Edits to a nanobody against a putative pyridoxamine 5'-phosphate oxidase domain

The starting design is a 118-residue nanobody that sits against a patch of strands and loops on a Burkholderiales protein annotated as containing a putative pyridoxamine 5'-phosphate oxidase domain. All structures and binding outcomes here come from computation, and none has been measured. Residues are numbered sequentially along each chain, so the nanobody's numbers do not follow an antibody scheme.

Target sequence: MNIPTPASLLSPELIAMMDKGVSVNVSSCSLELRPSIMRAVGSAITAGCQTVTVYVSRPQSRQLIQDIATTGRIAVVFSEPATHRTVQIKASGARIRCAEPSDEAALARYLASMEQEVERVGYGPAFTRAMLAHRLEDVVAISFEPSQAFDQTPGPRAGTALNPRPSSAA

Starting nanobody: QVQLQESGGGLVQAGGSLRLSCAASGTTFIILRMGWYRQAPGKERELVAGIFDDGGAHYADSVKSRFTISRDNAKNTVYLQMNSLKPEDTAVYYCAALLDLASGDVYWGQGTQVTVSS

On one side of the interface, the nanobody meets the target's L31, E32 and L33. R33 in CDR1 hydrogen-bonds to the backbone of target L31 and lies against both leucines, with H58 of CDR2 also touching L31. From the framework, Y37 hydrogen-bonds to the backbone of target E32 and touches target L33, while L47 rests against that same E32.

The rest of CDR2 gathers around the target's R73. The binder's D53 and D54 form salt bridges with it, and the binder's F52 lies across target C29, T71 and R73. CDR3 covers the neighboring strands, placing L98 on target C29, A102 on target Q88, and L101 over target S27, S28, C29, R73, I74 and A75.

1. Following A96F, the nanobody is predicted to bind the target far less tightly than the starting design. The binder's A96, at the base of CDR3, only grazes target L33, and with phenylalanine there the variant cannot be placed on the target with confidence. The likely reading is that a ring does not fit where the methyl group sits, though there are no reliable new contacts to confirm it. Alanine stays.

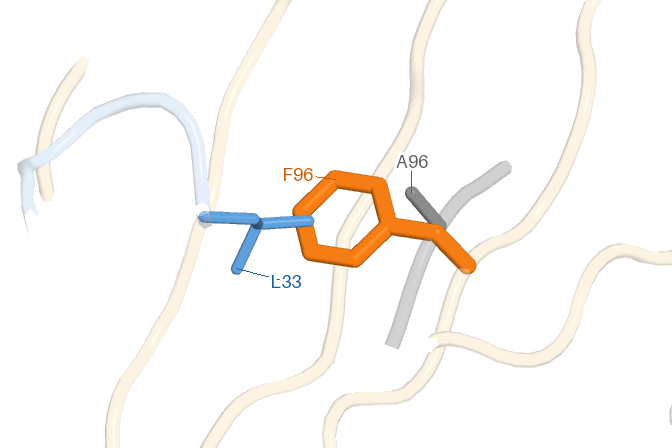
A96F is shown beside target L33, with the old side chain in gray, the new one in orange and the target's residues in blue. Throughout, dashed lines are the polar contacts of just the one model drawn; the text follows the consensus of the predictions, so the two can differ.

2. L32D is a large predicted gain for binding. The leucine at this CDR1 position makes only glancing contact with target R73, whereas the aspartate forms a salt bridge with target K90. A greasy side chain that does little beside a basic patch becomes a charged partner for it, which probably accounts for the gain. The binder's L101 loses its contact with target S27, but any cost is outweighed. This variant becomes the best design so far.

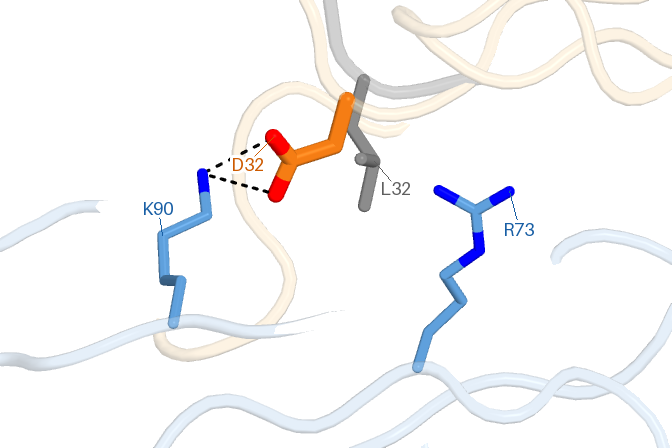
The L32D edit with R73 and K90 of the target.

3. For the G56V variant, predicted affinity rises relative to the best design so far. Glycine and valine alike merely brush target R73 from this CDR2 position, so the contacts do not explain the improvement. Valine may restrict the loop's flexibility in a useful way, but that is conjecture. G56V is carried forward with L32D, and the next variants are built on that pair.

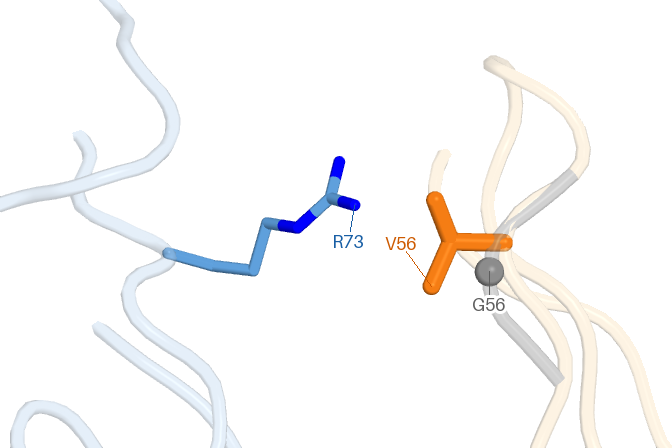
The G56V edit near the target's R73.

4. With L101I, the nanobody is expected to bind about as tightly as the best design so far. The binder's L101 lies over target S28, C29, R73, I74 and A75, and isoleucine keeps that footprint apart from R73. This stretch of strands seems to accept a medium-sized aliphatic side chain with either branching pattern. With nothing gained, leucine is retained.

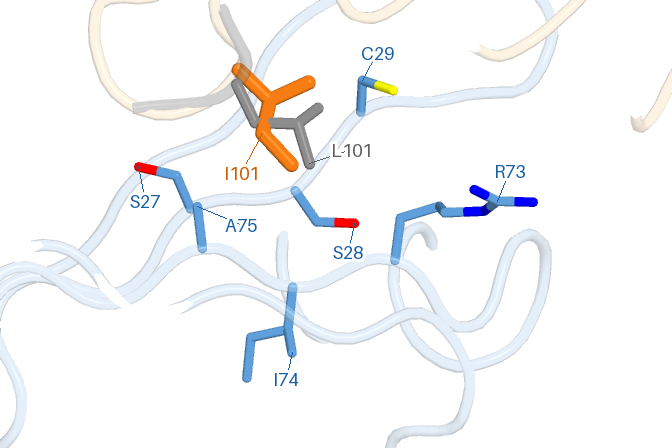
L101I among target residues S27, S28, C29, R73, I74 and A75.

5. D32E is essentially neutral for predicted binding. Glutamate at the binder's position 32 makes the same salt bridge to target K90 as aspartate does. Elsewhere, the binder's D53 also pairs with K90 and its L101 gains a backbone hydrogen bond to target S27, without any clear benefit. I take this to mean that the negative charge matters more than its exact reach, as is reasonable opposite a flexible lysine. Aspartate remains.

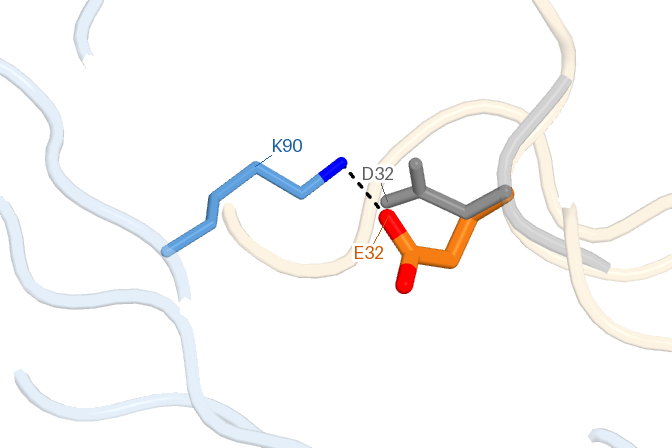
The D32E edit opposite the target's K90.

6. In the G35K variant, computed affinity falls far below that of the best design so far. The binder's G35, at the end of CDR1, is in marginal contact with target L33, and the lysine variant has no dependable placement on the target. A long, charged side chain probably finds neither room nor a suitable partner beside that leucine. Glycine is kept.

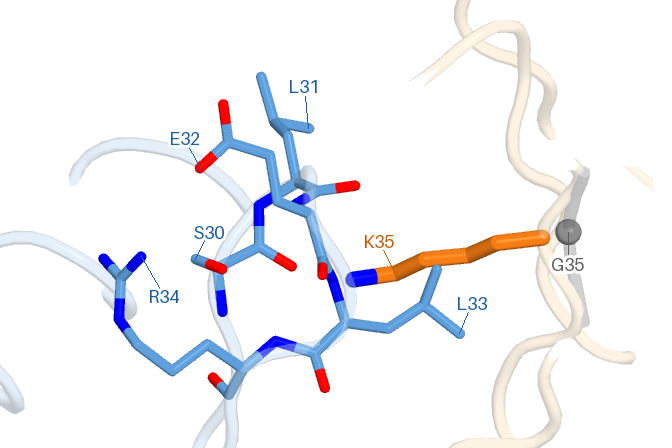
The G35K variant laid onto the earlier design's pose, with target S30, L31, E32, L33 and R34.

7. After D100L, the nanobody is predicted to hold the target much more weakly. The binder's D100, in CDR3, lies at the fringe of target Q88 and K90. Leucine settles against target S27 and S28 and makes a backbone hydrogen bond to Q88, while the binder's L98 picks up target L33 and P35. However, the neighboring binder residue L101 loses its hold on target S28, C29 and A75. A hydrophobic residue here appears to rearrange the loop, trading well-seated contacts for poorer ones, and the edit is dropped.

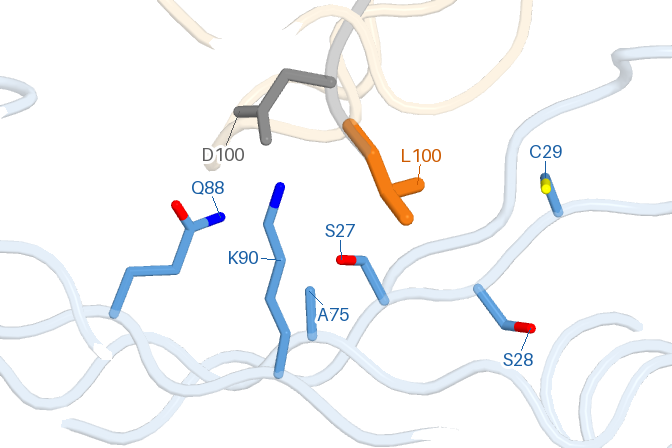
D100L with target residues S27, S28, C29, A75, Q88 and K90.

8. V106F is a loss for binding in the model. The binder's V106, late in CDR3, skims target L33 and P35. Phenylalanine makes fuller contact with that L33, and the binder's L98 gains contact with P35. Extra hydrophobic contact would ordinarily look helpful, so the contacts leave this loss unexplained, unless the ring is accommodated at some cost to the loop's shape. Valine stays.

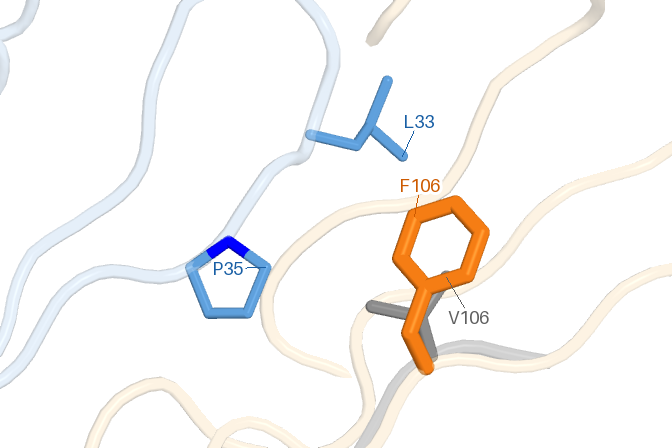
The V106F edit beside the target's L33 and P35.

9. For the G104M variant, predicted affinity drops relative to the best design so far. The binder's G104, also in CDR3, is just within reach of target P35. Methionine extends along target P35, S36 and I37, and the binder's L98 again reaches P35. The wider footprint does not pay, perhaps because the loop relies on a backbone conformation that glycine adopts more easily. The edit is not kept.

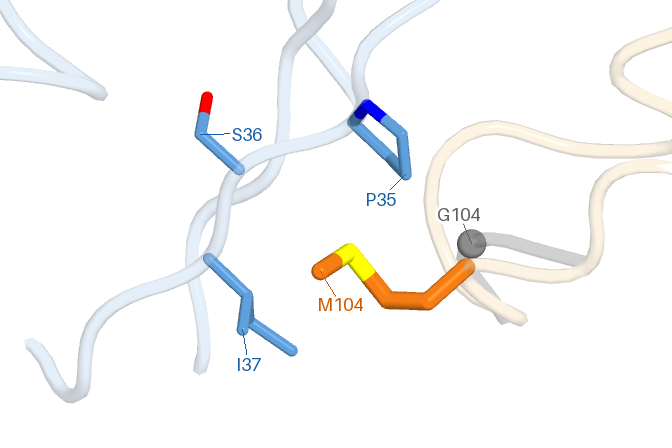
G104M alongside P35, S36 and I37 of the target.

10. Following F52G, the nanobody is expected to bind far less tightly. The binder's F52 covers target C29, T71 and R73, and glycine holds no lasting contact with the target. The binder's R33 also loses its hydrogen bond to the backbone of target L31, and a new salt bridge from binder D32 to target R73 does not compensate. The ring probably both fills this surface and steadies the contacts around it, so phenylalanine is retained.

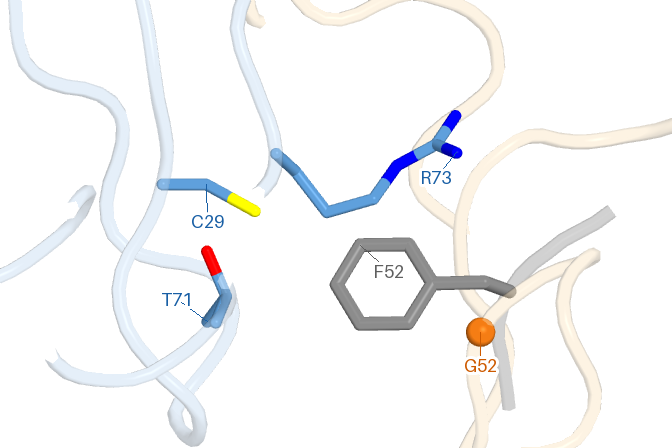
The F52G edit with target C29, T71 and R73.

11. H58R is a large predicted loss for binding. Histidine and arginine both rest against target L31 from this CDR2 position, so the contacts alone do not account for it. One possibility is that a compact, mostly neutral ring suits the leucine better than a long, positively charged side chain does. Histidine remains.

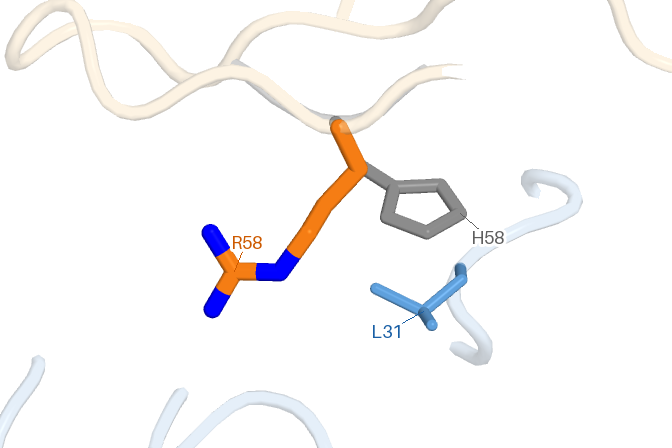
The H58R edit against the target's L31.

12. For the D100N variant, modelled affinity stays about level with the best design so far. The binder's aspartate lightly touches target Q88 and K90, and asparagine is similarly peripheral, near target Q88 and Q152. Removing the charge while keeping the size and polarity costs little, which suggests that the trouble with D100L is not the missing charge. Aspartate is kept, since asparagine offers no clear advantage.

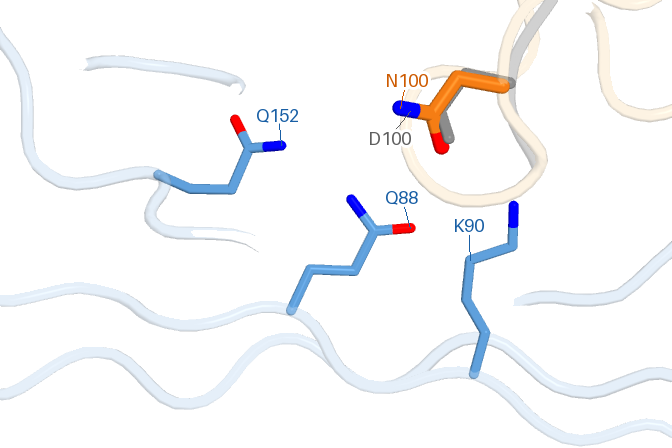
D100N near target residues Q88, K90 and Q152.

13. With D100Y, the nanobody is predicted to bind much less tightly. In place of the aspartate's faint contact with target Q88 and K90, tyrosine just grazes target Q88 and Q152, and the binder's D53 gains a salt bridge to K90. These contacts do not explain so large a drop. Taken together, the leucine, asparagine and tyrosine variants suggest that this position suits a small polar residue and tolerates hydrophobic or bulky ones poorly. D100 stays.

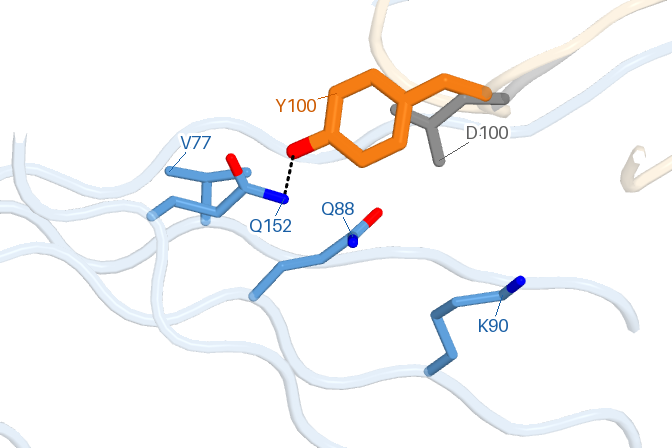
D100Y with the target's V77, Q88, K90 and Q152.

14. D54I is a heavy loss for computed binding. The binder's D54 forms a salt bridge with target R73, and isoleucine can only lean against that arginine. The binder's L98 gains target L33 and P35, and its L101 gains a backbone hydrogen bond to target S27, but these do not make up the difference. The lost charge pair is the probable cause, even with binder D53 next door, and the aspartate is retained.

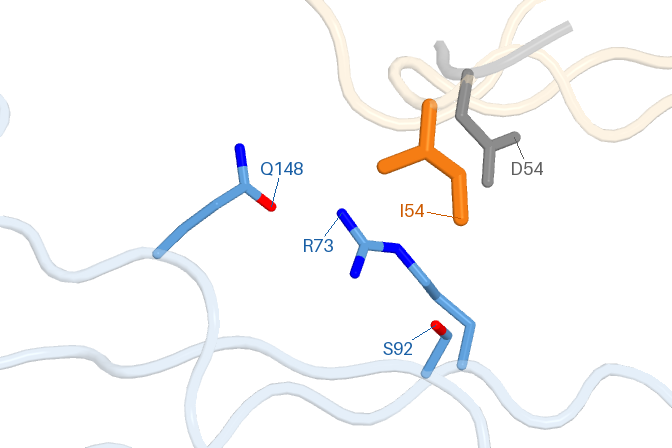
The D54I edit with target R73, S92 and Q148.

15. For the A102P variant, predicted affinity falls steeply. In the best design so far, the binder's A102 sits in loose contact with target S27, I37, A75, V77 and Q88, while the proline variant yields no trustworthy complex. Proline removes a backbone NH and restricts the chain right beside the binder's L101, so it may prevent CDR3 from lying along the strands. Alanine stays.

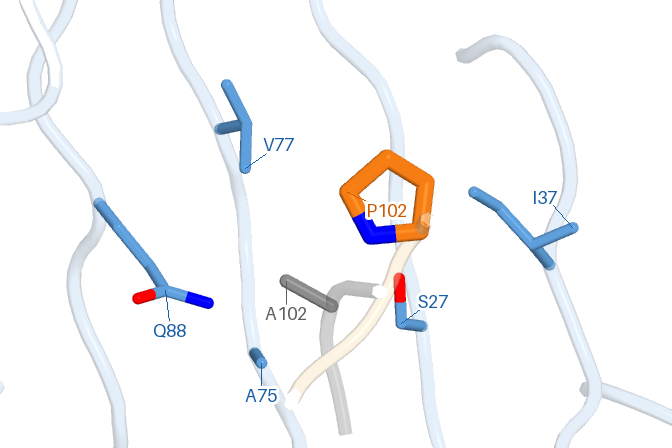
A102P among target residues S27, I37, A75, V77 and Q88.

16. Following R33L, the nanobody is predicted to bind more tightly than the best design so far. The binder's R33 hydrogen-bonds to the backbone of target S30 and L31 and lies against target L31 and L33. Leucine keeps only the contact with target L33, and the binder's Y37 loses its own contact with that residue. In exchange, the binder's H58 now hydrogen-bonds to the backbone of target L31, and its L98 reaches target L33 and P35. Those L98 contacts also appear in variants that fare worse, so they are unlikely to be the whole explanation. More plausibly, leucine spares the cost of burying a charge among hydrophobic residues while histidine takes over a backbone bond. R33L is carried forward.

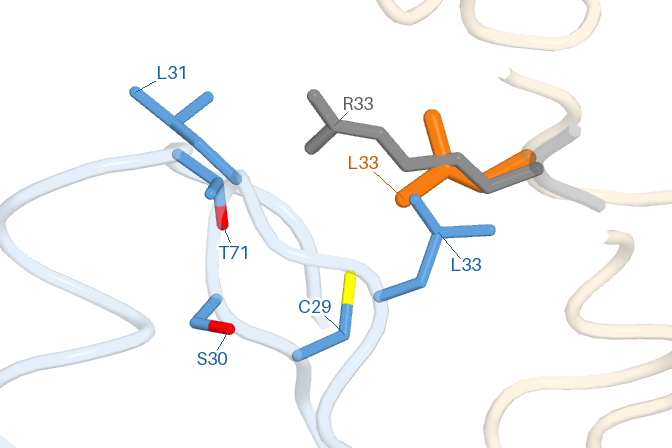
The R33L edit with the target's C29, S30, L31, L33 and T71.

The best design overall is L32D/G56V/R33L. It is predicted to bind far better than the starting design, and its interface is modelled with confidence.

Final nanobody: QVQLQESGGGLVQAGGSLRLSCAASGTTFIIDLMGWYRQAPGKERELVAGIFDDGVAHYADSVKSRFTISRDNAKNTVYLQMNSLKPEDTAVYYCAALLDLASGDVYWGQGTQVTVSS

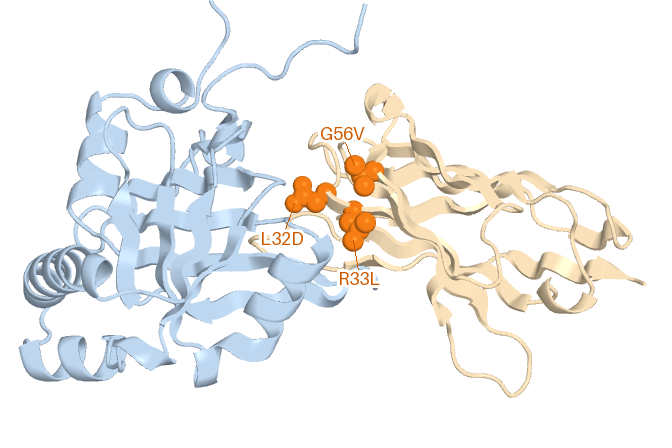
The whole final complex, with the target in pale blue, the binder in pale orange and the side chains that differ from the start as orange spheres.

Against this target, the predictions favor acidic side chains facing the basic patch and moderately sized hydrophobic ones over the strands. Binder position 32 should carry aspartate or glutamate for target K90, and D54 should keep its salt bridge to target R73, which the unedited D53 shares. The binder's F52 supplies the ring over target C29, T71 and R73, and leucine or isoleucine at binder position 101 covers target S28, C29, I74 and A75.

Around the target's L31 to P35, the predictions prefer leucine to arginine at binder position 33, histidine to arginine at 58, and valine to phenylalanine at 106. The binder's Y37, L47 and L98 also hold this region, and its F29 touches target G159, though none of these is tested by an edit. Valine is favored over glycine at binder position 56 for reasons the contacts do not reveal.

The predictions argue against filling every apparent gap. On the binder, G35, A96 and G104 do better left small, position 100 small and polar, and position 102 free of proline. None of the larger side chains tried at those positions improves predicted binding, even where it touches more of the target.